Mutating a minibinder against an XRE family transcriptional regulator

The site on this XRE family transcriptional regulator mixes exposed leucines with charged and polar side chains. A binder has to cover the greasy surface without burying a charge that has no partner. Every structure and binding outcome here was a computational prediction, and none came from an assay.

Target sequence: MENIDRHWIKVRLARMGRGAQARLADHLGIDPNKMSKIMSGTREIQQDEIPKVLSFFNARIVTHDNLDQDLETLLRGASKLNSDGKRLLQRQLNELLETPSLVQPSESSSRDKQSDSD

Starting binder sequence: SNLIRALLVFLELQDEVEEIFARLRKKGASEEKVFYELDKFLEKKYSDGDDVNAGKWAFIIAYRILYEQ

Computed backbone of the complex, before any changes:
Amino acid sequence: MENIDRHWIKVRLARMGRGAQARLADHLGIDPNKMSKIMSGTREIQQDEIPKVLSFFNARIVTHDNLDQDLETLLRGASKLNSDGKRLLQRQLNELLETPSLVQPSESSSRDKQSDSD
Amino acid sequence: SNLIRALLVFLELQDEVEEIFARLRKKGASEEKVFYELDKFLEKKYSDGDDVNAGKWAFIIAYRILYEQ
Repeated sequence: MENIDRHWIKVRLARMGRGAQARLADHLGIDPNKMSKIMSGTREIQQDEIPKVLSFFNARIVTHDNLDQDLETLLRGASKLNSDGKRLLQRQLNELLETPSLVQPSESSSRDKQSDSD
Repeated sequence: SNLIRALLVFLELQDEVEEIFARLRKKGASEEKVFYELDKFLEKKYSDGDDVNAGKWAFIIAYRILYEQ
């Protein structure tokens, strides 16, 4: 059983950049002053707010019904592949991403994956 | 753009993440605890938030495929 408290929230907000706390407050349906009191510990997170906190951090991933079903279909298919099949699929996906006519032009530039700040 | 990224993260990490899922399930962890640990694991694997979010998307769906009958 995981306790969802202000420390749990603070860690996750810090990774989302500026404005994330205000967006969480809006998702919870509380004003920014109440959200600040939660973060400082002077207001307790209410029982009905815990599921909303969880949905805020999880729901940011899911935006369209068809996309979720599409991904589910792809994951089910990929799970049937053996190691060689998965490797082949990875190569083909990477080749698609290297084909500019097949990639959305507004795609953000890739960031370096090398961060040694451990 | 998100589908390909999510599938690539899934293909890269599926075995590791499913081992994490299985271990947490044996300990009786709730879905909430499982997704909390998934989030921590992905944030250690990727510095790019788009990769982390794509992985969360893929593995939340994968978890529900495995354990929601």

The binder had 69 residues in three helices. In the starting model, helices 1 and 3 lay against the target's leucine-rich stretch from L67 to L97, while helix 2 reached target W8, R12 and R15. Each design was made from, and compared with, the best so far, called the reference. All mutations are in the binder.

1. Y36W and E43M changed helix 2, where Y36 rested against target W8 and E43 formed a salt bridge with target R15. After these mutations, predicted affinity was much lower. No reliable complex emerged, so the lost charge pair and the larger ring were both possible causes.

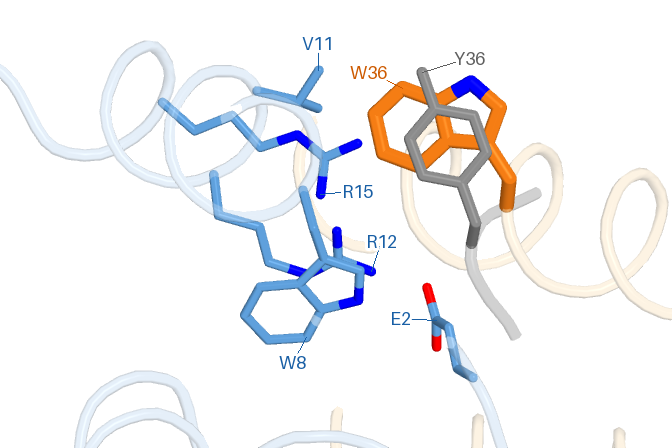
Y36W near target W8, R12 and R15, with the old side chain gray, the new one orange and target residues blue. Each close-up shows one of several predicted models, with close polar atoms joined by dashes; the discussion ignores those that don't recur across predictions.

2. A54I and I60E changed helix 3. A54 had no consistent partner, and I60 lay against target N58. Against the reference, the pair was predicted to bind better. The binder settled into a different position, yet neither new side chain made a steady contact, leaving the gain unexplained. Both mutations were carried forward.

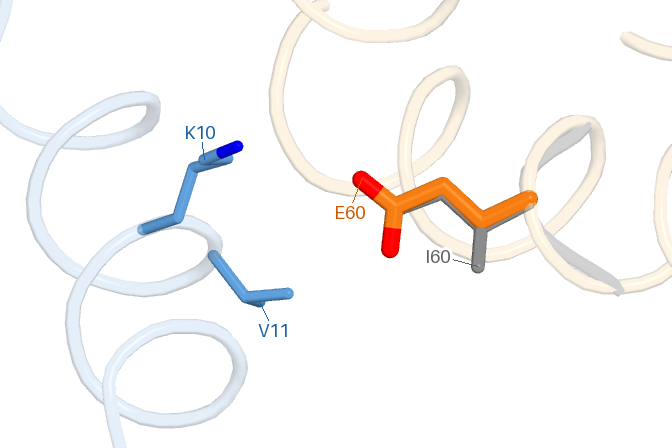
I60E near target K10 and V11, with the old binder superimposed on the new pose.

3. W57M replaced a helix 3 tryptophan that covered target L67 and L71 and hydrogen-bonded to target D68. The variant's computed affinity was far below the reference's, and its placement was uncertain. Methionine lacks the broad ring and its NH donor, which this binder apparently depended on.

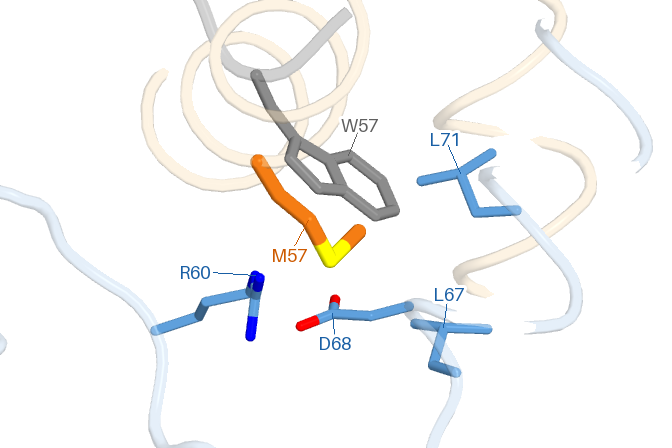
W57M beside target L67, D68 and L71.

4. L11H altered a helix 1 leucine nestled against target K86, L89 and Q90, while K56P altered a helix 3 lysine that grazed target A14. With both, predicted affinity fell sharply, and no dependable pose was found. Histidine brings polarity to a packing position and proline disrupts helices, so either could have been responsible.

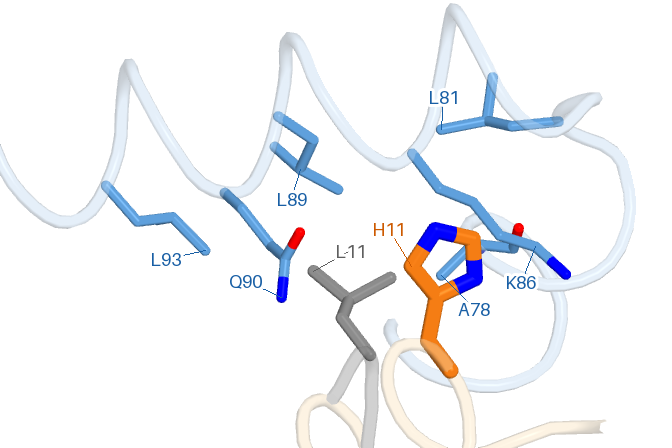
L11H near target K86, L89 and Q90, with the variant superimposed on the earlier design's pose.

5. A58L enlarged a helix 3 alanine in light contact with target L71 and L75. Compared with the reference, it was predicted to bind far worse, and the model could not place it convincingly. There was probably no room for leucine, however well it matched its neighbours chemically.

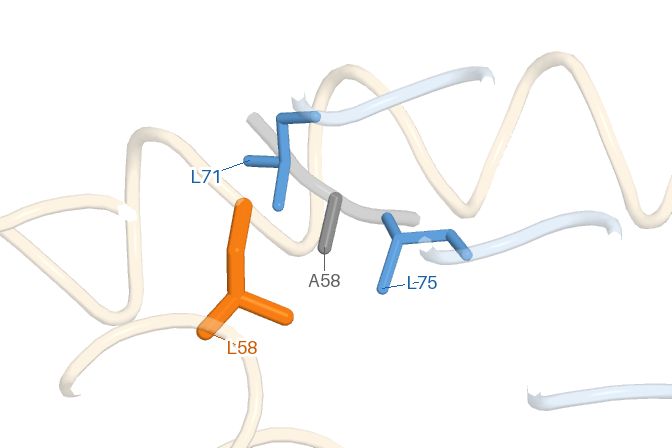
A58L beside target L71 and L75.

6. L3F and L8I changed helix 1, where L3 met target L67, D70 and L71, and L8 met target Q90 and L93. This variant had much lower computed affinity and no trustworthy binding geometry. Both mutations kept hydrophobicity, which pointed to shape, though the ring and the β-branch could not be judged separately.

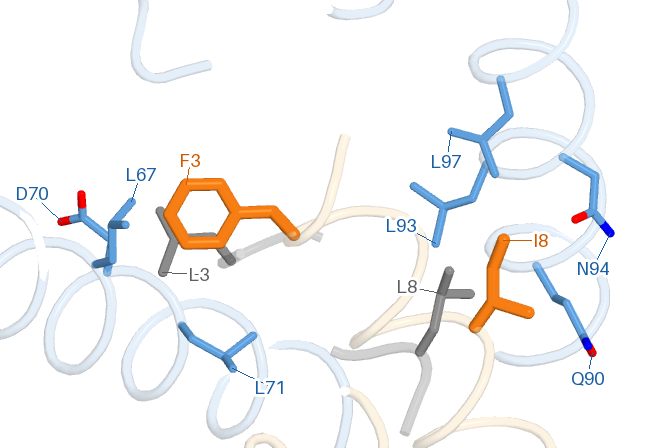
L3F and L8I with target L67, D70, L71, Q90 and L93.

7. I4W and L8T changed neighbouring turns of helix 1, where I4 touched target L97 and L8 touched target Q90 and L93. After the pair, predicted affinity was lower. W4 spread across target L74, L93 and L97, T8 only skimmed the leucine's partners, and binder D48 gained a salt bridge to target R18. The tryptophan's wider coverage did not make the combination an improvement.

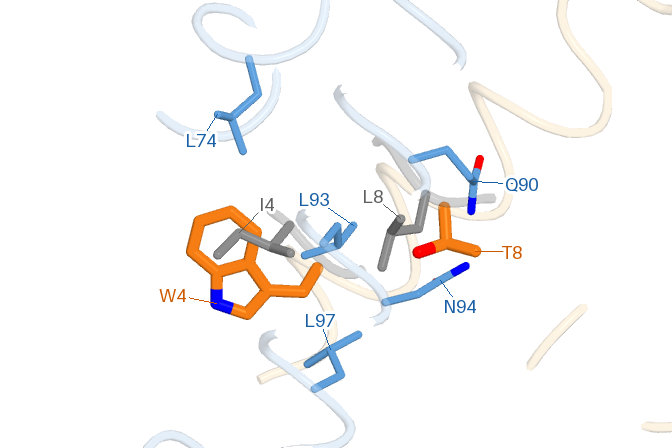
I4W and L8T near target L74, Q90, L93 and L97.

8. N2I and R5D replaced two residues at the start of helix 1, neither with a steady target partner. Against the reference, predicted binding was better. I2 tucked against target A14, R15 and G17, and D5 paired with target R18. Binder E43 also gained a salt bridge to target K10, while binder D50 met target R18 and hydrogen-bonded to the G19 backbone. Added packing and an acid facing a basic patch both plausibly helped. The pair was carried forward.

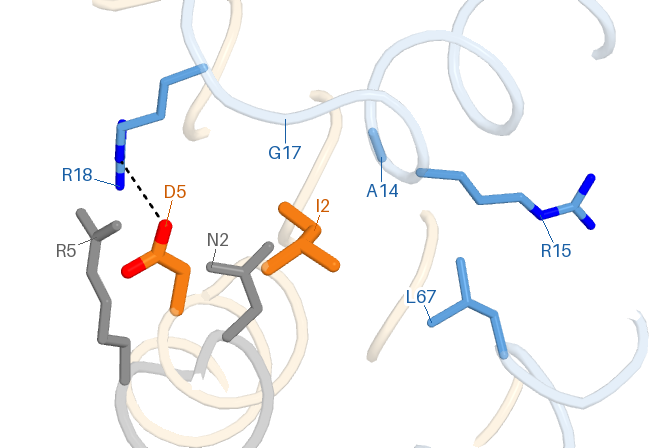
N2I and R5D with target A14, R15, G17 and R18.

9. L8R and E60P replaced the leucine against target Q90 and L93 and a helix 3 glutamate that brushed target V11. The variant's computed affinity was far lower. R8 scarcely reached target L93, and P60 had no regular partner. The salt bridges from binder D5 and E43 disappeared, and binder K56 came close to the like-charged target K10. A proline-distorted helix or a misplaced arginine could each have unsettled the interface.

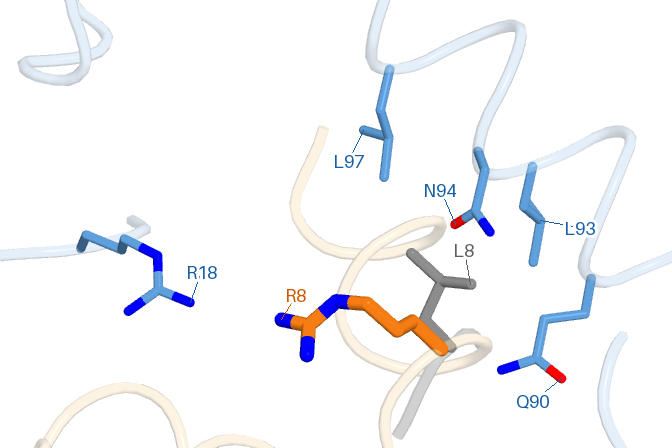
L8R near target Q90, L93 and L97.

10. D5R reversed the charge paired with target R18, and A62Y enlarged a helix 3 alanine at the edge of target L75. After these mutations, predicted affinity was lower. Y62 reached target S79, but the binder moved, R5 found no partner, binder I2 left target A14 and G17, and binder E43 lost target K10. Repulsion from R18 or crowding by the tyrosine could account for this.

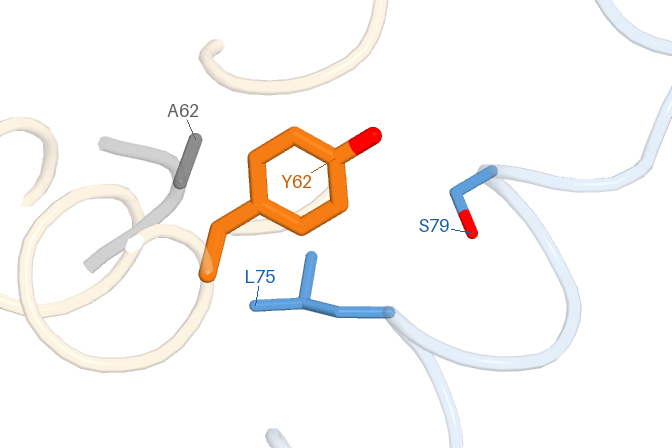
A62Y beside target L75 and S79.

11. N53Q lengthened a helix 3 asparagine that sat against target K10 and A14 and hydrogen-bonded to target Q21. Set against the reference, it was predicted to bind worse. Q53 held none of these contacts, and binder I2, E43 and D50 lost contacts too. Since the amide was retained, the position seemed to need asparagine's shorter reach.

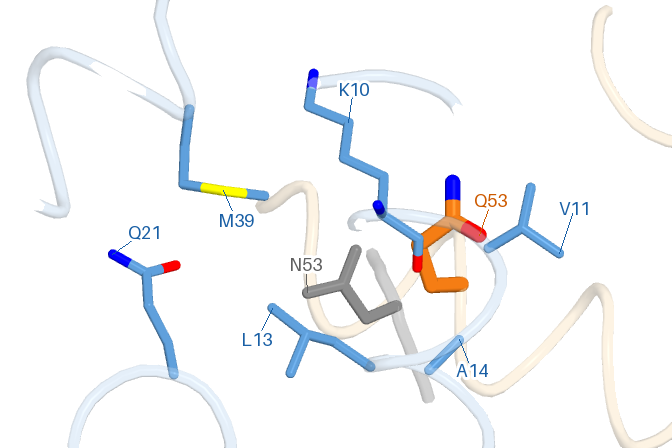
N53Q among target K10, A14 and Q21.

12. D39N neutralized a helix 2 aspartate hydrogen-bonded to target H7, and N53M replaced the asparagine bonded to target Q21. This variant had far lower computed affinity. Neither new residue engaged steadily, the binder was displaced, and the salt bridges from binder D5 and E43 broke. That again fitted a need for a short polar residue at 53, although D39N may have contributed.

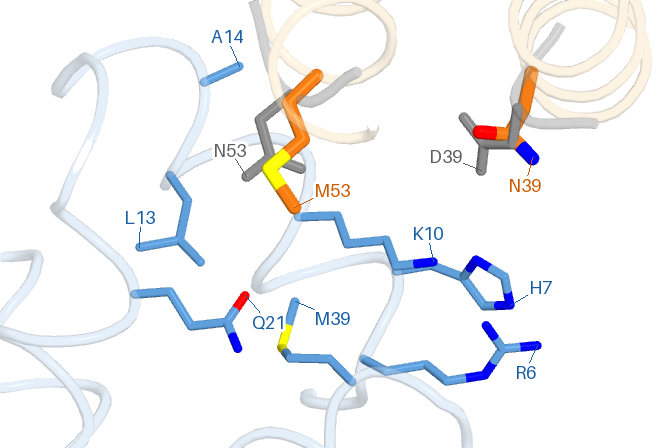
N53M and D39N near target H7, K10, A14 and Q21.

13. K56L replaced a helix 3 lysine that now lay along target H7 and K10 and hydrogen-bonded to H7. After this mutation, predicted affinity was higher. L56 gave up the hydrogen bond but kept both neighbours and added target V11. Binder D39 also closed onto target K10, while binder I54 left target A14. Leucine probably preserved the nonpolar contact while removing a positive charge beside K10. It was carried forward.

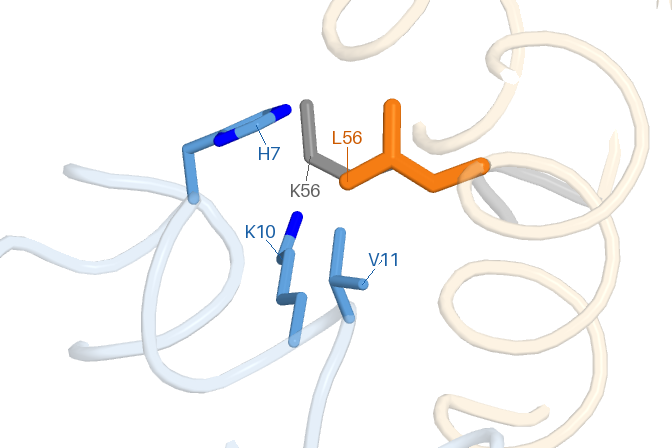
K56L against target H7, K10 and V11.

14. W57M was tried on the current reference, where the tryptophan touched target A14 and R15 as well as L67, L71 and its hydrogen-bond partner D68. Against that reference, predicted binding was better, and the mutation was carried forward. M57 retained target A14, R15 and L71, and binder I2 gained contact with target R15 and M16. The contrast with design 3 suggested that, once the intervening mutations had added other anchors, the ring was dispensable and a flexible chain allowed a closer fit.

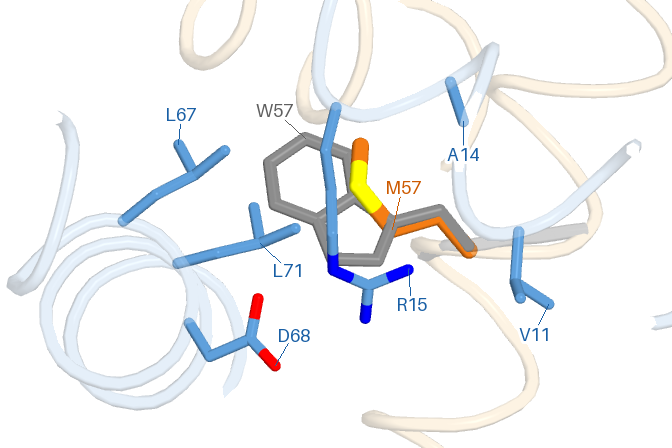
W57M among target A14, R15, L67, D68 and L71.

15. F10A truncated a helix 1 phenylalanine resting on target L75 and A78. The variant's computed affinity was lower. A10 made only marginal contact with target L75, and binder I2 lost target M16. A methyl group was presumably too small to cover this hydrophobic patch.

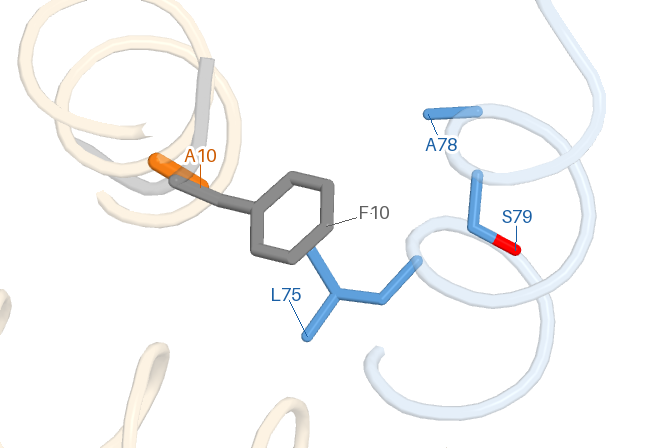
F10A near target L75, A78 and S79.

16. L3I moved the branch point of a helix 1 leucine that contacted target L67, D70, L71 and L74. After the mutation, predicted affinity was about the same, and the reference stayed. I3 kept only target L67, so the leucine's wider contacts apparently added little.

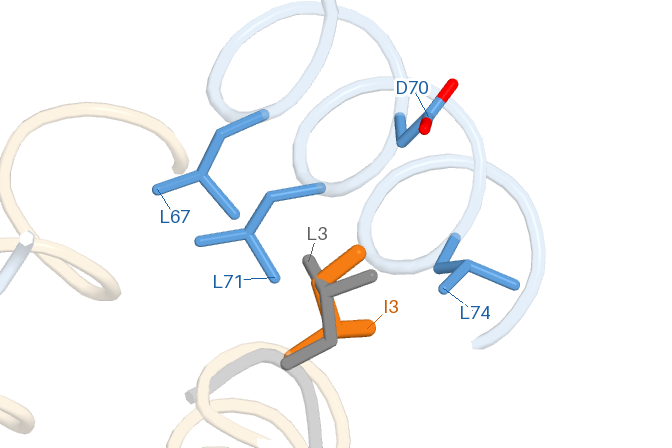
L3I with target L67, D70, L71 and L74.

17. L11M changed the leucine against target K86, L89 and Q90, and E43L removed the helix 2 glutamate that paired with target K10 and touched S40. Relative to the reference, predicted binding was far worse. M11 traded target Q90 for A78. L43 instead met target V11, R12 and R15, with a backbone hydrogen bond to R15. Binder D39 lost its packing against target K10, and binder E60 its bond to target H7. Losing the acid was a plausible cause, but L11M could not be excluded.

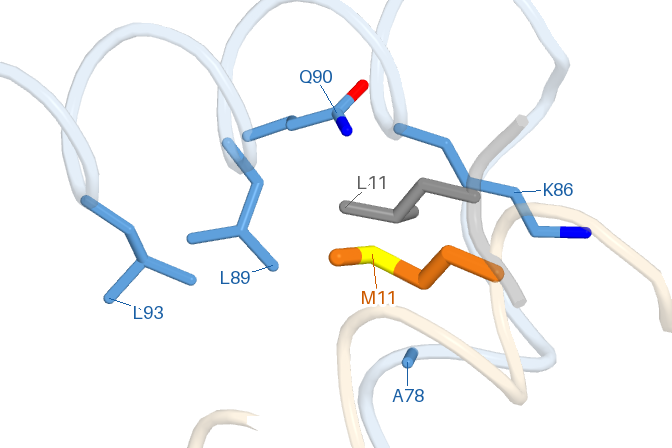
L11M among target A78, K86, L89 and Q90.

18. D5R and E43Y replaced the acids paired with target R18 and K10, respectively. This variant had far lower computed affinity. The binder changed position, R5 was left unpaired, Y43 leaned on target R15, and binder I2 came away from target R15, M16 and G17. The combined loss of charge complementarity probably loosened this side of the interface.

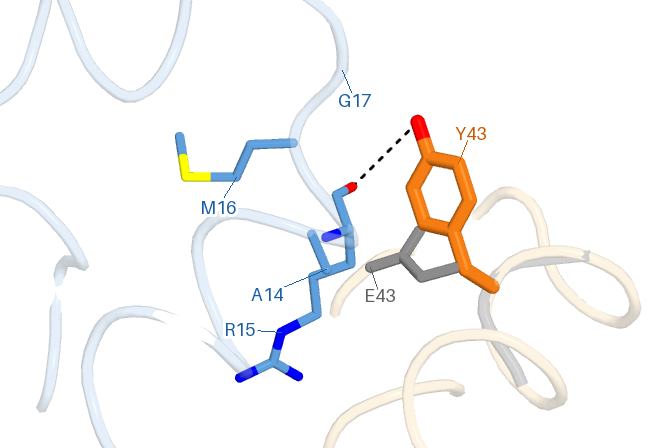
E43Y near target A14, R15, M16 and G17, with the old binder superimposed on the new pose.

19. L8T, on its own, shortened the helix 1 leucine against target Q90 and L93. After it, predicted affinity was essentially unchanged, and the reference stayed. T8 only skimmed those residues, binder L7 took over target L74 from binder L3, and binder I61 lost target D68. The leucine thus seemed dispensable, which cast suspicion on I4W in design 7, though the background differed.

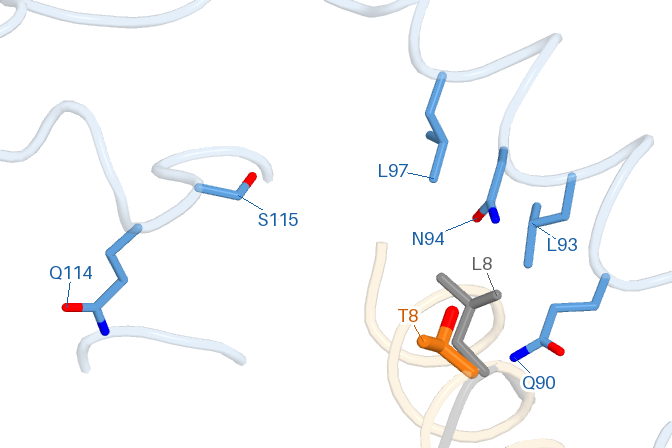
L8T near target Q90, L93 and L97.

The best overall was design 14, carrying N2I, R5D, A54I, K56L, W57M and I60E. It was predicted to bind far better than the starting binder, with a confidently modelled interface.

Final binder sequence: SILIDALLVFLELQDEVEEIFARLRKKGASEEKVFYELDKFLEKKYSDGDDVNIGLMAFEIAYRILYEQ

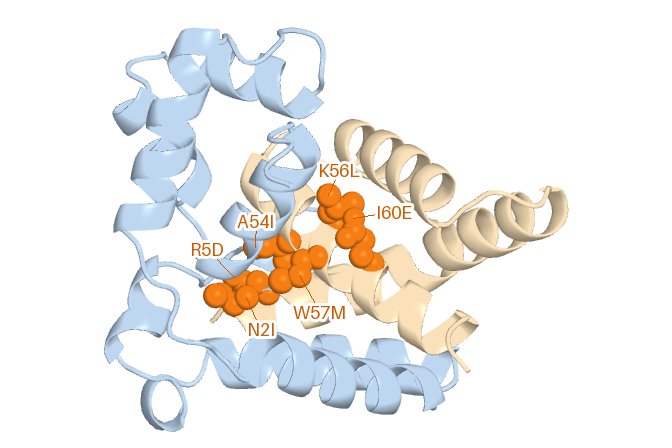
The final complex, with the target pale blue, the binder pale orange and side chains that differ from the start as orange spheres.

For this target, the predictions favored well-fitted hydrophobic side chains across the leucine-rich face. Binder F10 needed bulk over target L75 and A78, whereas A58 apparently needed to stay small. Binder L7, L11 and I61 also covered this face, though none was tested alone. Positions 3 and 8 were more forgiving, accepting isoleucine and threonine, respectively.

At the basic patch, the predictions favored acids, with binder D5, D48 and D51 around target R18, and binder D39 and E43 facing target K10. The evidence for individual acids came from paired mutations or modelled contacts alone. Beside them, the preferred residues were the short N53 bonded to target Q21, a nonpolar L56 against target K10, and I2 along target R15 to G17. Methionine at 57 was favored only in the later background.

The changes to avoid, on these predictions, were lengthening N53, enlarging A58, truncating F10 and removing the acids at 5 and 43. Proline in helix 3 was also suspect, though it was never tried alone.